# A nanobody interface with serum response factor binding protein 1

The target was a tetrapod sequence of serum response factor binding protein 1, possibly a single domain of the protein. Its site combined short strands and their adjoining loops with neighboring helices. The binder was a nanobody (VHH) of 121 residues.

Target sequence: LGETQPAFIRRPPTVICYICGREYGTQSISIHEPQCLKKWHIENDQLPKHLRRPEPKKPEVVSIGAKGYYDLDALNESAWQSAQAQLVPCNICGRTFLPDRLIVHQRSCKPKTPK

Starting binder sequence: EVKLVESGGGLVQPGGSLRLSCAASGRTSGINDMGWYRQTPGKQRDLVAGIYGGDLTLYGDSVKGRFTISRDNTKNTVYLQMNSLKPEDTAVYYCAAFETLRGGLDMLDYWGQGTQVTVSS

Computed backbone of the complex, before any changes:
Amino acid sequence: LGETQPAFIRRPPTVICYICGREYGTQSISIHEPQCLKKWHIENDQLPKHLRRPEPKKPEVVSIGAKGYYDLDALNESAWQSAQAQLVPCNICGRTFLPDRLIVHQRSCKPKTPK
Amino acid sequence: EVKLVESGGGLVQPGGSLRLSCAASGRTSGINDMGWYRQTPGKQRDLVAGIYGGDLTLYGDSVKGRFTISRDNTKNTVYLQMNSLKPEDTAVYYCAAFETLRGGLDMLDYWGQGTQVTVSS
Repeated sequence: LGETQPAFIRRPPTVICYICGREYGTQSISIHEPQCLKKWHIENDQLPKHLRRPEPKKPEVVSIGAKGYYDLDALNESAWQSAQAQLVPCNICGRTFLPDRLIVHQRSCKPKTPK
Repeated sequence: EVKLVESGGGLVQPGGSLRLSCAASGRTSGINDMGWYRQTPGKQRDLVAGIYGGDLTLYGDSVKGRFTISRDNTKNTVYLQMNSLKPEDTAVYYCAAFETLRGGLDMLDYWGQGTQVTVSS
């Protein structure tokens, strides 16, 4: 991964996890990602076979210039696209969720027909 | 930002076939989740078929084996091939697309205006 932008940008930089799509600080992302991938494997293996996803691929870091600057926006867009590919649809409503969130959603998702 | 336009509906005899198309336009980058829903009067919209990232597909139980969802990413178009149509398939069919906003916010829904499919003798 690349280095953070200088502080004069005026907002804290965040990095999107390519596995779960959540934002993390630059110091915490390297701790989170390995744990997130282990969790992902456990949860993906518990899905029905036709809902399983291929392992997410970590996006390439694109440097801007020779001094190690990088395009955080491009990195985050790639990570977001990767995380969106990991979502699993609910077979009742067709909305998508991370696998651990799908389990919670399915406890209450039923066809609603009261009129 | 995203527009969905359905086409291909109509009147067909039982046992017949129709192919629905849903063309997406506008800011379609990042739209990985699309599907077909149907609604009869007095009922909620039911999932008919969905197509998702990695071309994962889902089908409602009543259409499995008869309907096939597919897409052409070069045309931003999703298709529903409906075979062996039954009178129970009569409904307005809606195309939907779903976009999850960055930061974990709720999903945005985009819906077409619907196309009528009527299966009758």

Residues are numbered sequentially along each chain, without an antibody numbering scheme. In the starting model, the binder's CDR1, CDR2 and framework met the target stretch from P89 to T96. CDR2 also reached target L51 and R53, while CDR3 contacted target I16, E77, W80 and R95.

Each mutant carried one edit and was compared with the working design, meaning the best design up to that point. All structures and binding effects described here were computed, and experiments would be needed to confirm them.

## Along target P89 to T96

The edit M107->Q replaced a CDR3 methionine that lay against target R95. Predicted binding was improved, and this mutant became the working design. The glutamine formed hydrogen bonds with both the backbone and the side chain of target T96, and binder D33 gained packing against that threonine. An amide can donate and accept hydrogen bonds, which probably suited this polar stretch of strand better than methionine did.

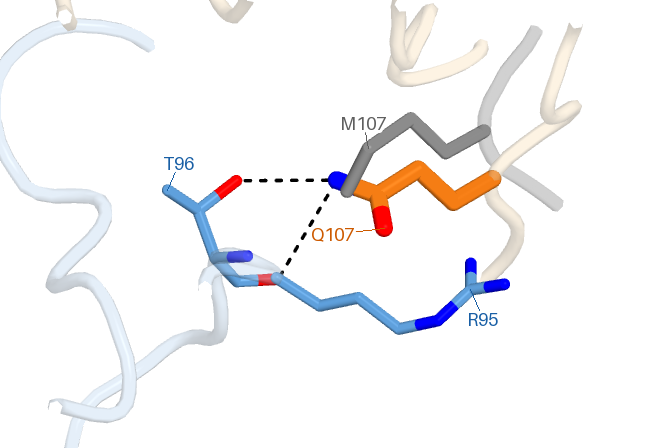
The binder edit M107->Q is shown near target R95 and T96, with the old side chain gray, the new one orange and target residues blue. Here and below, any dashes link polar atoms that lie close in one sampled model; a bond that most other predictions lack is treated as absent in the text.

In CDR1, binder D33 was hydrogen-bonded to target T96 and packed against it. The charge reversal D33->K was predicted to be deleterious, so aspartate stayed. Lysine made the same kinds of contact with T96, and the contacts alone therefore did not explain the result.

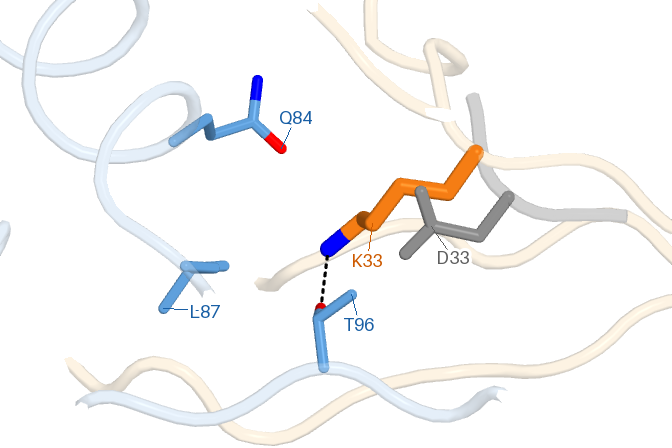
The binder edit D33->K is shown with target Q84, L87 and T96.

D33->T exchanged the same partner of target T96 for a neutral, branched residue. The calculation disfavored it. Threonine only grazed target G94 and T96, although binder L105 gained contact with target W80 and L98. The lost hydrogen bond may have outweighed that added packing.

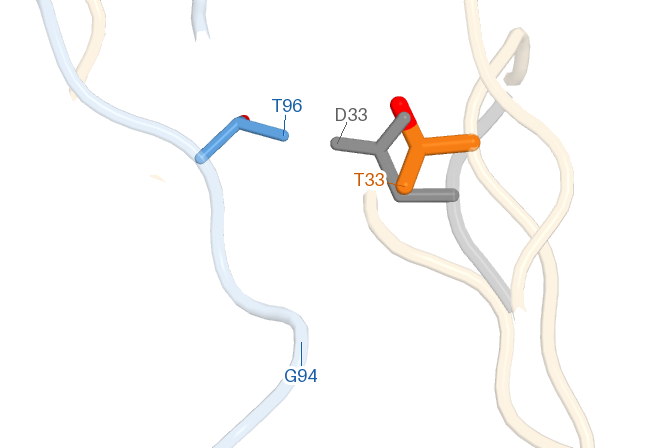
The binder edit D33->T appears beside target G94 and T96.

Binder L58, in CDR2, rested on target P89 and N91. With L58->K, predicted affinity fell sharply, and leucine was retained. The mutant could not be placed reliably on the target, so its contacts were unknown. A charged, flexible side chain was plausibly a poor substitute for leucine against the nonpolar proline ring.

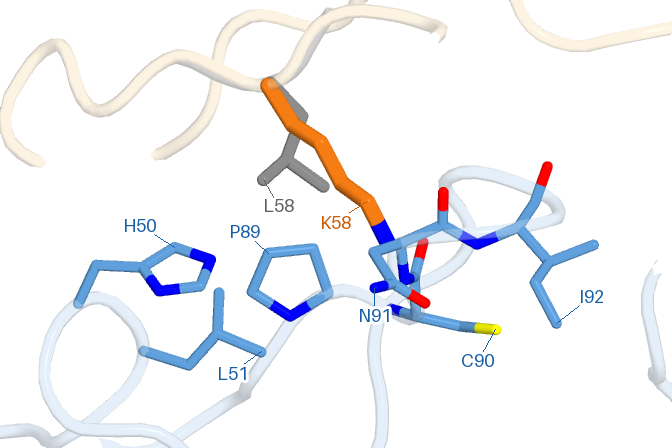
The L58->K mutant is laid onto the earlier design's pose, near target H50, L51, P89, C90, N91 and I92.

## CDR3 and the edge of CDR2

F98->H altered a CDR3 phenylalanine that packed against target R95. The edit was predicted to be neutral and was not carried forward. Histidine made only marginal contact with target G94 and R95, and binder L47 lost its packing on target C93. Binder Q107, however, gained a hydrogen bond to R95, which may have offset these losses.

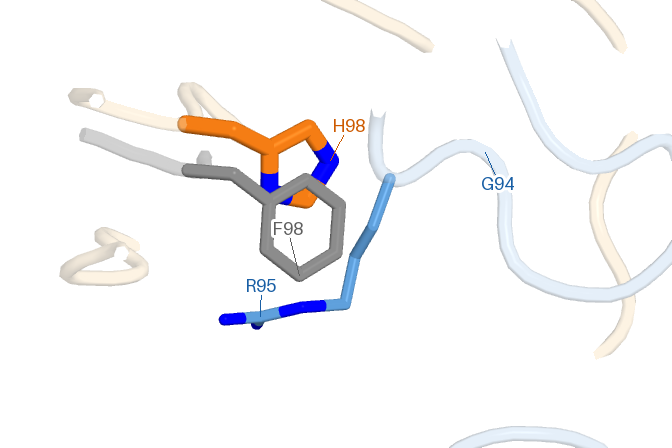
The binder edit F98->H is shown with target G94 and R95.

Farther along CDR3, R102->M removed the charge from a residue lying against target I16 and W80. Predicted binding was essentially unchanged, and the working design kept arginine. Methionine packed against target E77 and W80, while binder Q107 again gained a hydrogen bond to target R95. Either long side chain could apparently cover the tryptophan, with little dependence on charge.

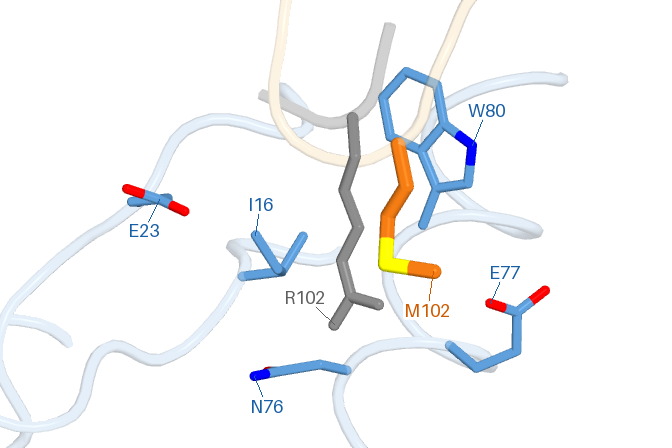
The binder edit R102->M is shown among target I16, E23, N76, E77 and W80.

L58->F put an aromatic ring in place of the CDR2 leucine that touched target P89 and N91. This mutant was strongly disfavored by the calculation. Phenylalanine kept the contact with N91 but lost P89, and binder L47 no longer packed against target C93. Since lysine had also fared badly, the position seemed to depend on leucine's shape as well as its hydrophobicity.

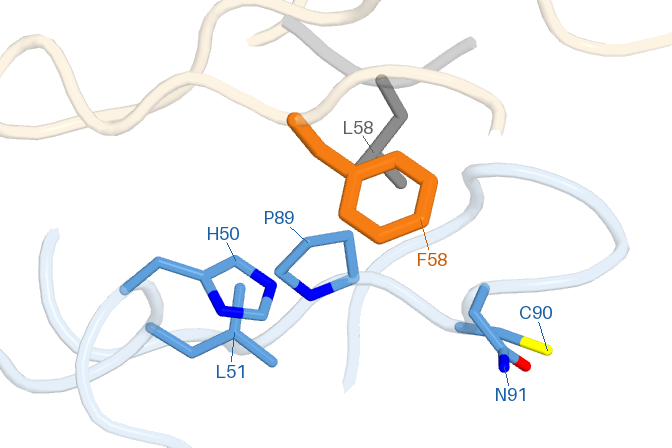
The binder edit L58->F is shown near target H50, L51, P89, C90 and N91.

Binder G104, in CDR3, made only glancing contact with target G21, W80 and L98. Predicted affinity rose with G104->Y, and the edit joined Q107 in the working design. The tyrosine packed against target C20, G21, R22, W80 and L98 and formed a hydrogen bond to the backbone of C20. Its ring probably filled space that glycine had left empty, while also bringing a polar group to the target's main chain.

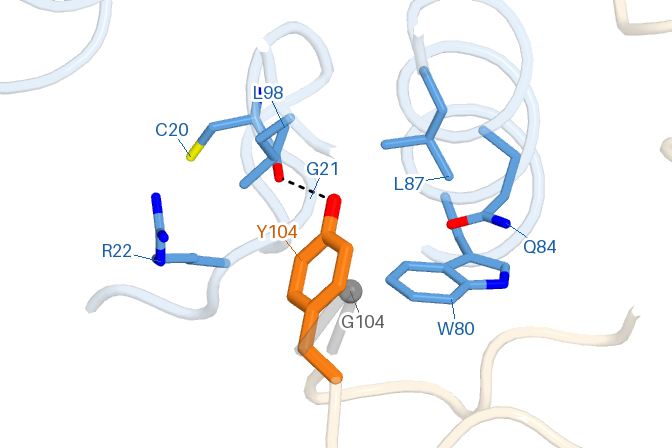
The binder edit G104->Y is shown among target C20, G21, R22, W80, Q84, L87 and L98.

L58->F was then made in the design containing Y104, again replacing the leucine on target P89 and N91. Predicted binding was greatly reduced, and leucine remained. This time the calculation gave no dependable arrangement of the complex. The added CDR3 contacts evidently did not make CDR2 tolerant of the larger ring.

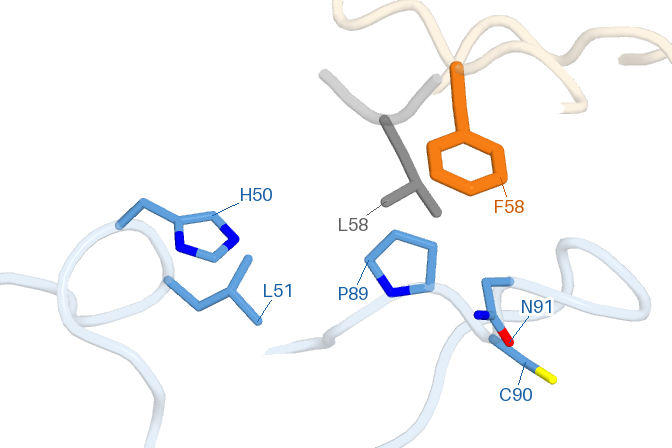
The binder edit L58->F is drawn with target H50, L51, P89, C90 and N91.

## Around target R95

F98->W enlarged the binder's aromatic residue that lay against target R95. Predicted affinity fell, so the edit was dropped. Tryptophan still packed against the arginine, but binder D33 lost its packing on target T96. The bulkier ring may have shifted the neighboring interface, a cost in contrast with the neutral result for the smaller histidine.

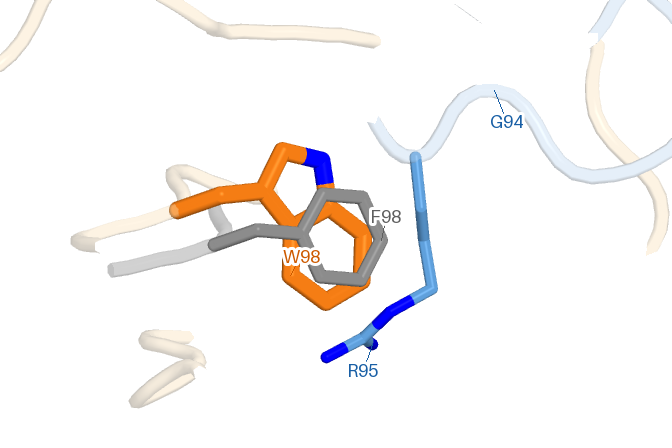
The binder edit F98->W appears beside target G94 and R95.

In the working design, binder Q107 now formed a hydrogen bond with target R95. Q107->E, which changed the charge while nearly preserving the shape, was predicted to be strongly deleterious. Yet glutamate made a salt bridge with R95 and hydrogen bonds to the backbone and side chain of target T96, although binder D33 lost its packing there. These contacts did not account for so large a loss. One possible cost was stripping water from another carboxylate in a region already served by binder D33 and D109.

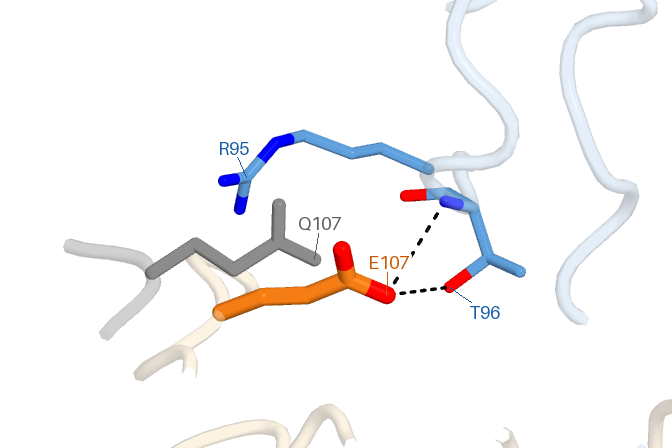
The binder edit Q107->E is shown with target R95 and T96.

D109->T replaced the CDR3 aspartate that formed a salt bridge with target R95. The calculation strongly disfavored this mutant. Threonine had no persistent partner, and packing was also lost between binder D33 and target T96, binder Y37 and target C93, and binder F98 and target R95. The salt bridge therefore seemed to help seat the surrounding interface, and it stayed in the working design.

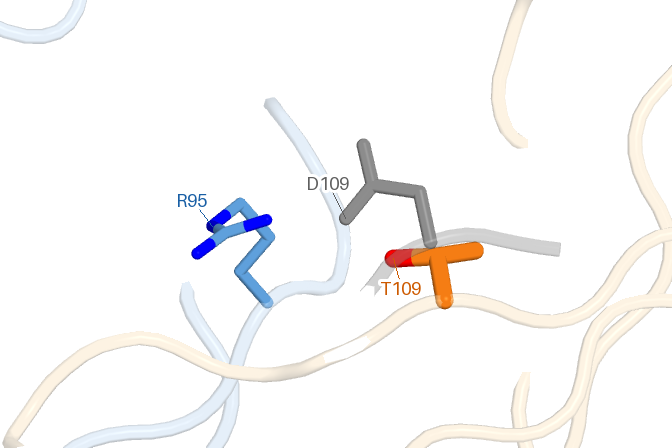
The binder edit D109->T is shown next to target R95.

## CDR2 and the neighboring CDR1

Binder L56, in CDR2, nestled against target L51, R53 and P89. L56->N substituted a polar side chain of similar size, and predicted affinity fell steeply. No trustworthy model of the bound mutant emerged. An amide was presumably ill suited to a surface formed by leucine, proline and the hydrocarbon portion of an arginine.

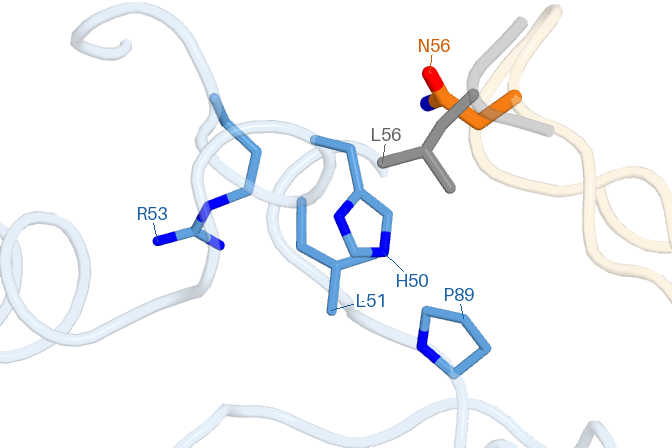
The binder edit L56->N is shown with target H50, L51, R53 and P89.

L56->D introduced a negative charge where the leucine had touched target L51, R53 and P89. Predicted binding was greatly reduced. Despite the nearby arginine, aspartate formed no lasting contact, and binder G53 lost its backbone hydrogen bond to target R53. Binder D33 also lost packing on target T96, while binder G103 gained a main-chain hydrogen bond with target G21. As with asparagine, the likely cost was the loss of nonpolar packing.

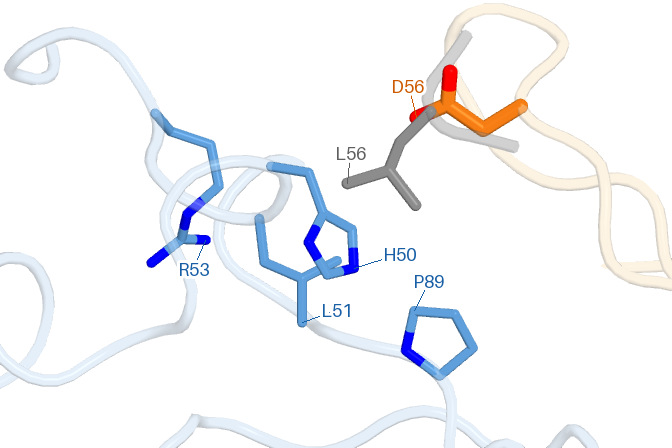
The binder edit L56->D appears among target H50, L51, R53 and P89.

In CDR1, D33->S shortened the residue that both packed against target T96 and hydrogen-bonded to it. The edit was predicted to be highly deleterious. Serine scarcely reached T96, although binder Q107 gained a hydrogen bond to that residue's backbone. Serine and threonine both seemed unable to hold the contact, while the lysine result suggested that reach alone was insufficient and that charge or size also mattered.

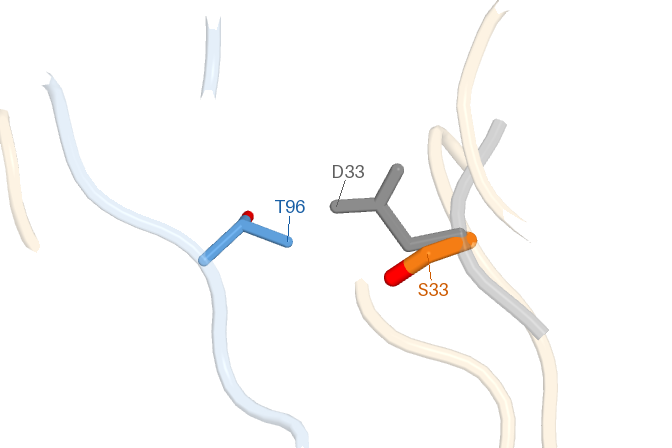
The binder edit D33->S is shown beside target T96.

L56->F placed a larger hydrophobic residue at the CDR2 position that contacted target L51, R53 and P89. It was heavily disfavored by the calculation, and the working design kept leucine. The ring lay against L51 and R53 but no longer against P89, and the backbone hydrogen bond from binder G53 to target R53 disappeared. Hydrophobicity apparently had to come with a shape that fitted this patch.

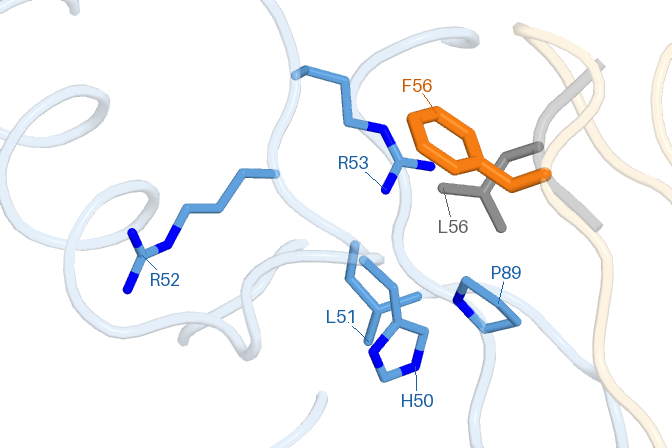
The binder edit L56->F is shown with target H50, L51, R52, R53 and P89.

G53->A added a methyl group to the CDR2 glycine whose backbone was hydrogen-bonded to target R53. This edit was predicted to be beneficial and was carried forward with Y104 and Q107. Alanine preserved the hydrogen bond and gained packing against target A85. The methyl group probably filled a small gap, and it may also have restricted the loop's flexibility.

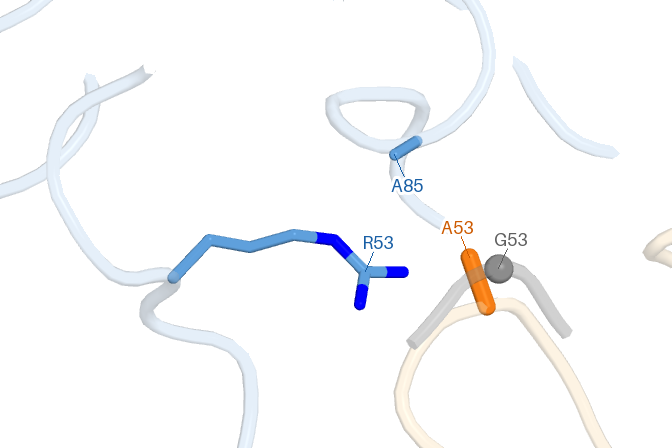
The binder edit G53->A is shown with target R53 and A85.

With A53 in place, binder L56 lay against target L51 and P89. L56->W produced a large fall in predicted affinity and was not kept. Tryptophan contacted target H50, L51 and R53 but not P89. Binder A53 lost its backbone hydrogen bond to target R53, and packing was lost between binder D33 and target T96 and between binder Y104 and target C20. Like phenylalanine, the indole seemed too bulky to fit without disturbing other contacts.

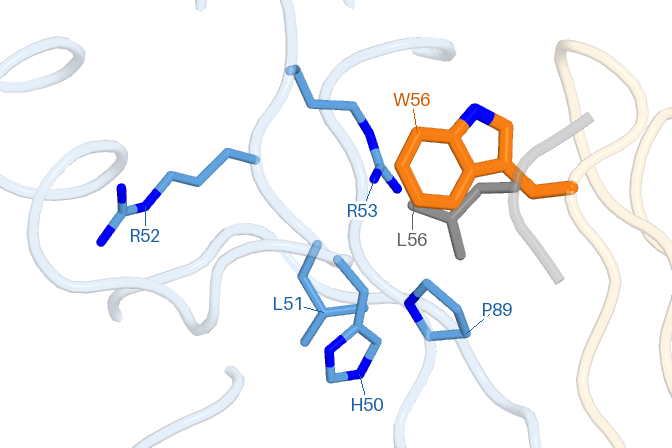
The binder edit L56->W is drawn among target H50, L51, R52, R53 and P89.

## The whole interface

The best design overall combined M107->Q, G104->Y and G53->A. Its predicted binding was greatly improved over that of the starting design, and its interface was modelled with confidence. In that model, binder Q107 was hydrogen-bonded to target R95, and binder Y104 made an additional hydrogen bond to target Q84.

Final binder sequence: EVKLVESGGGLVQPGGSLRLSCAASGRTSGINDMGWYRQTPGKQRDLVAGIYAGDLTLYGDSVKGRFTISRDNTKNTVYLQMNSLKPEDTAVYYCAAFETLRGYLDQLDYWGQGTQVTVSS

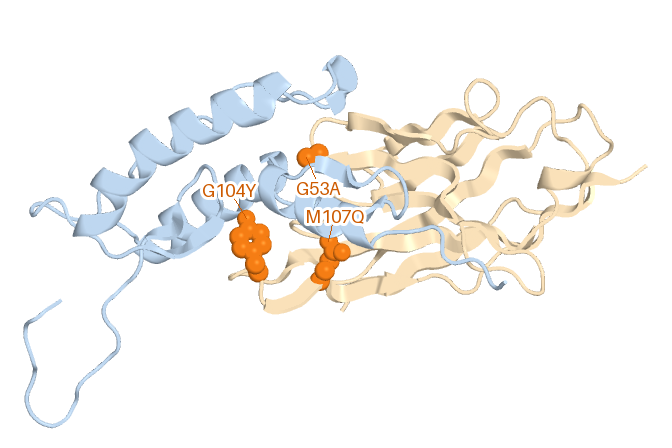
The whole final complex is shown with the target pale blue, the binder pale orange and the side chains that differ from the start as orange spheres.

Around target R95 and T96, the predictions favored a particular set of polar binder residues: aspartate at 33, neutral glutamine at 107 and aspartate at 109. Against target L51, P89 and N91, they favored leucines at binder positions 56 and 58. Added volume was favored at two former glycines, with alanine at 53 reaching target A85 and tyrosine at 104 spanning target C20 to R22, W80 and L98. Binder Y52 and the framework residues Y37, Q44 and L47 also made contacts, but their preferences were untested.

The calculation left some freedom at binder position 102, where arginine and methionine were comparable, and at 98, where phenylalanine and histidine were comparable but tryptophan was disfavored. On these predictions, a binder for this site should avoid polar, charged or aromatic replacements for the CDR2 leucines, the loss of aspartate at 33 or 109, and a negative charge at 107.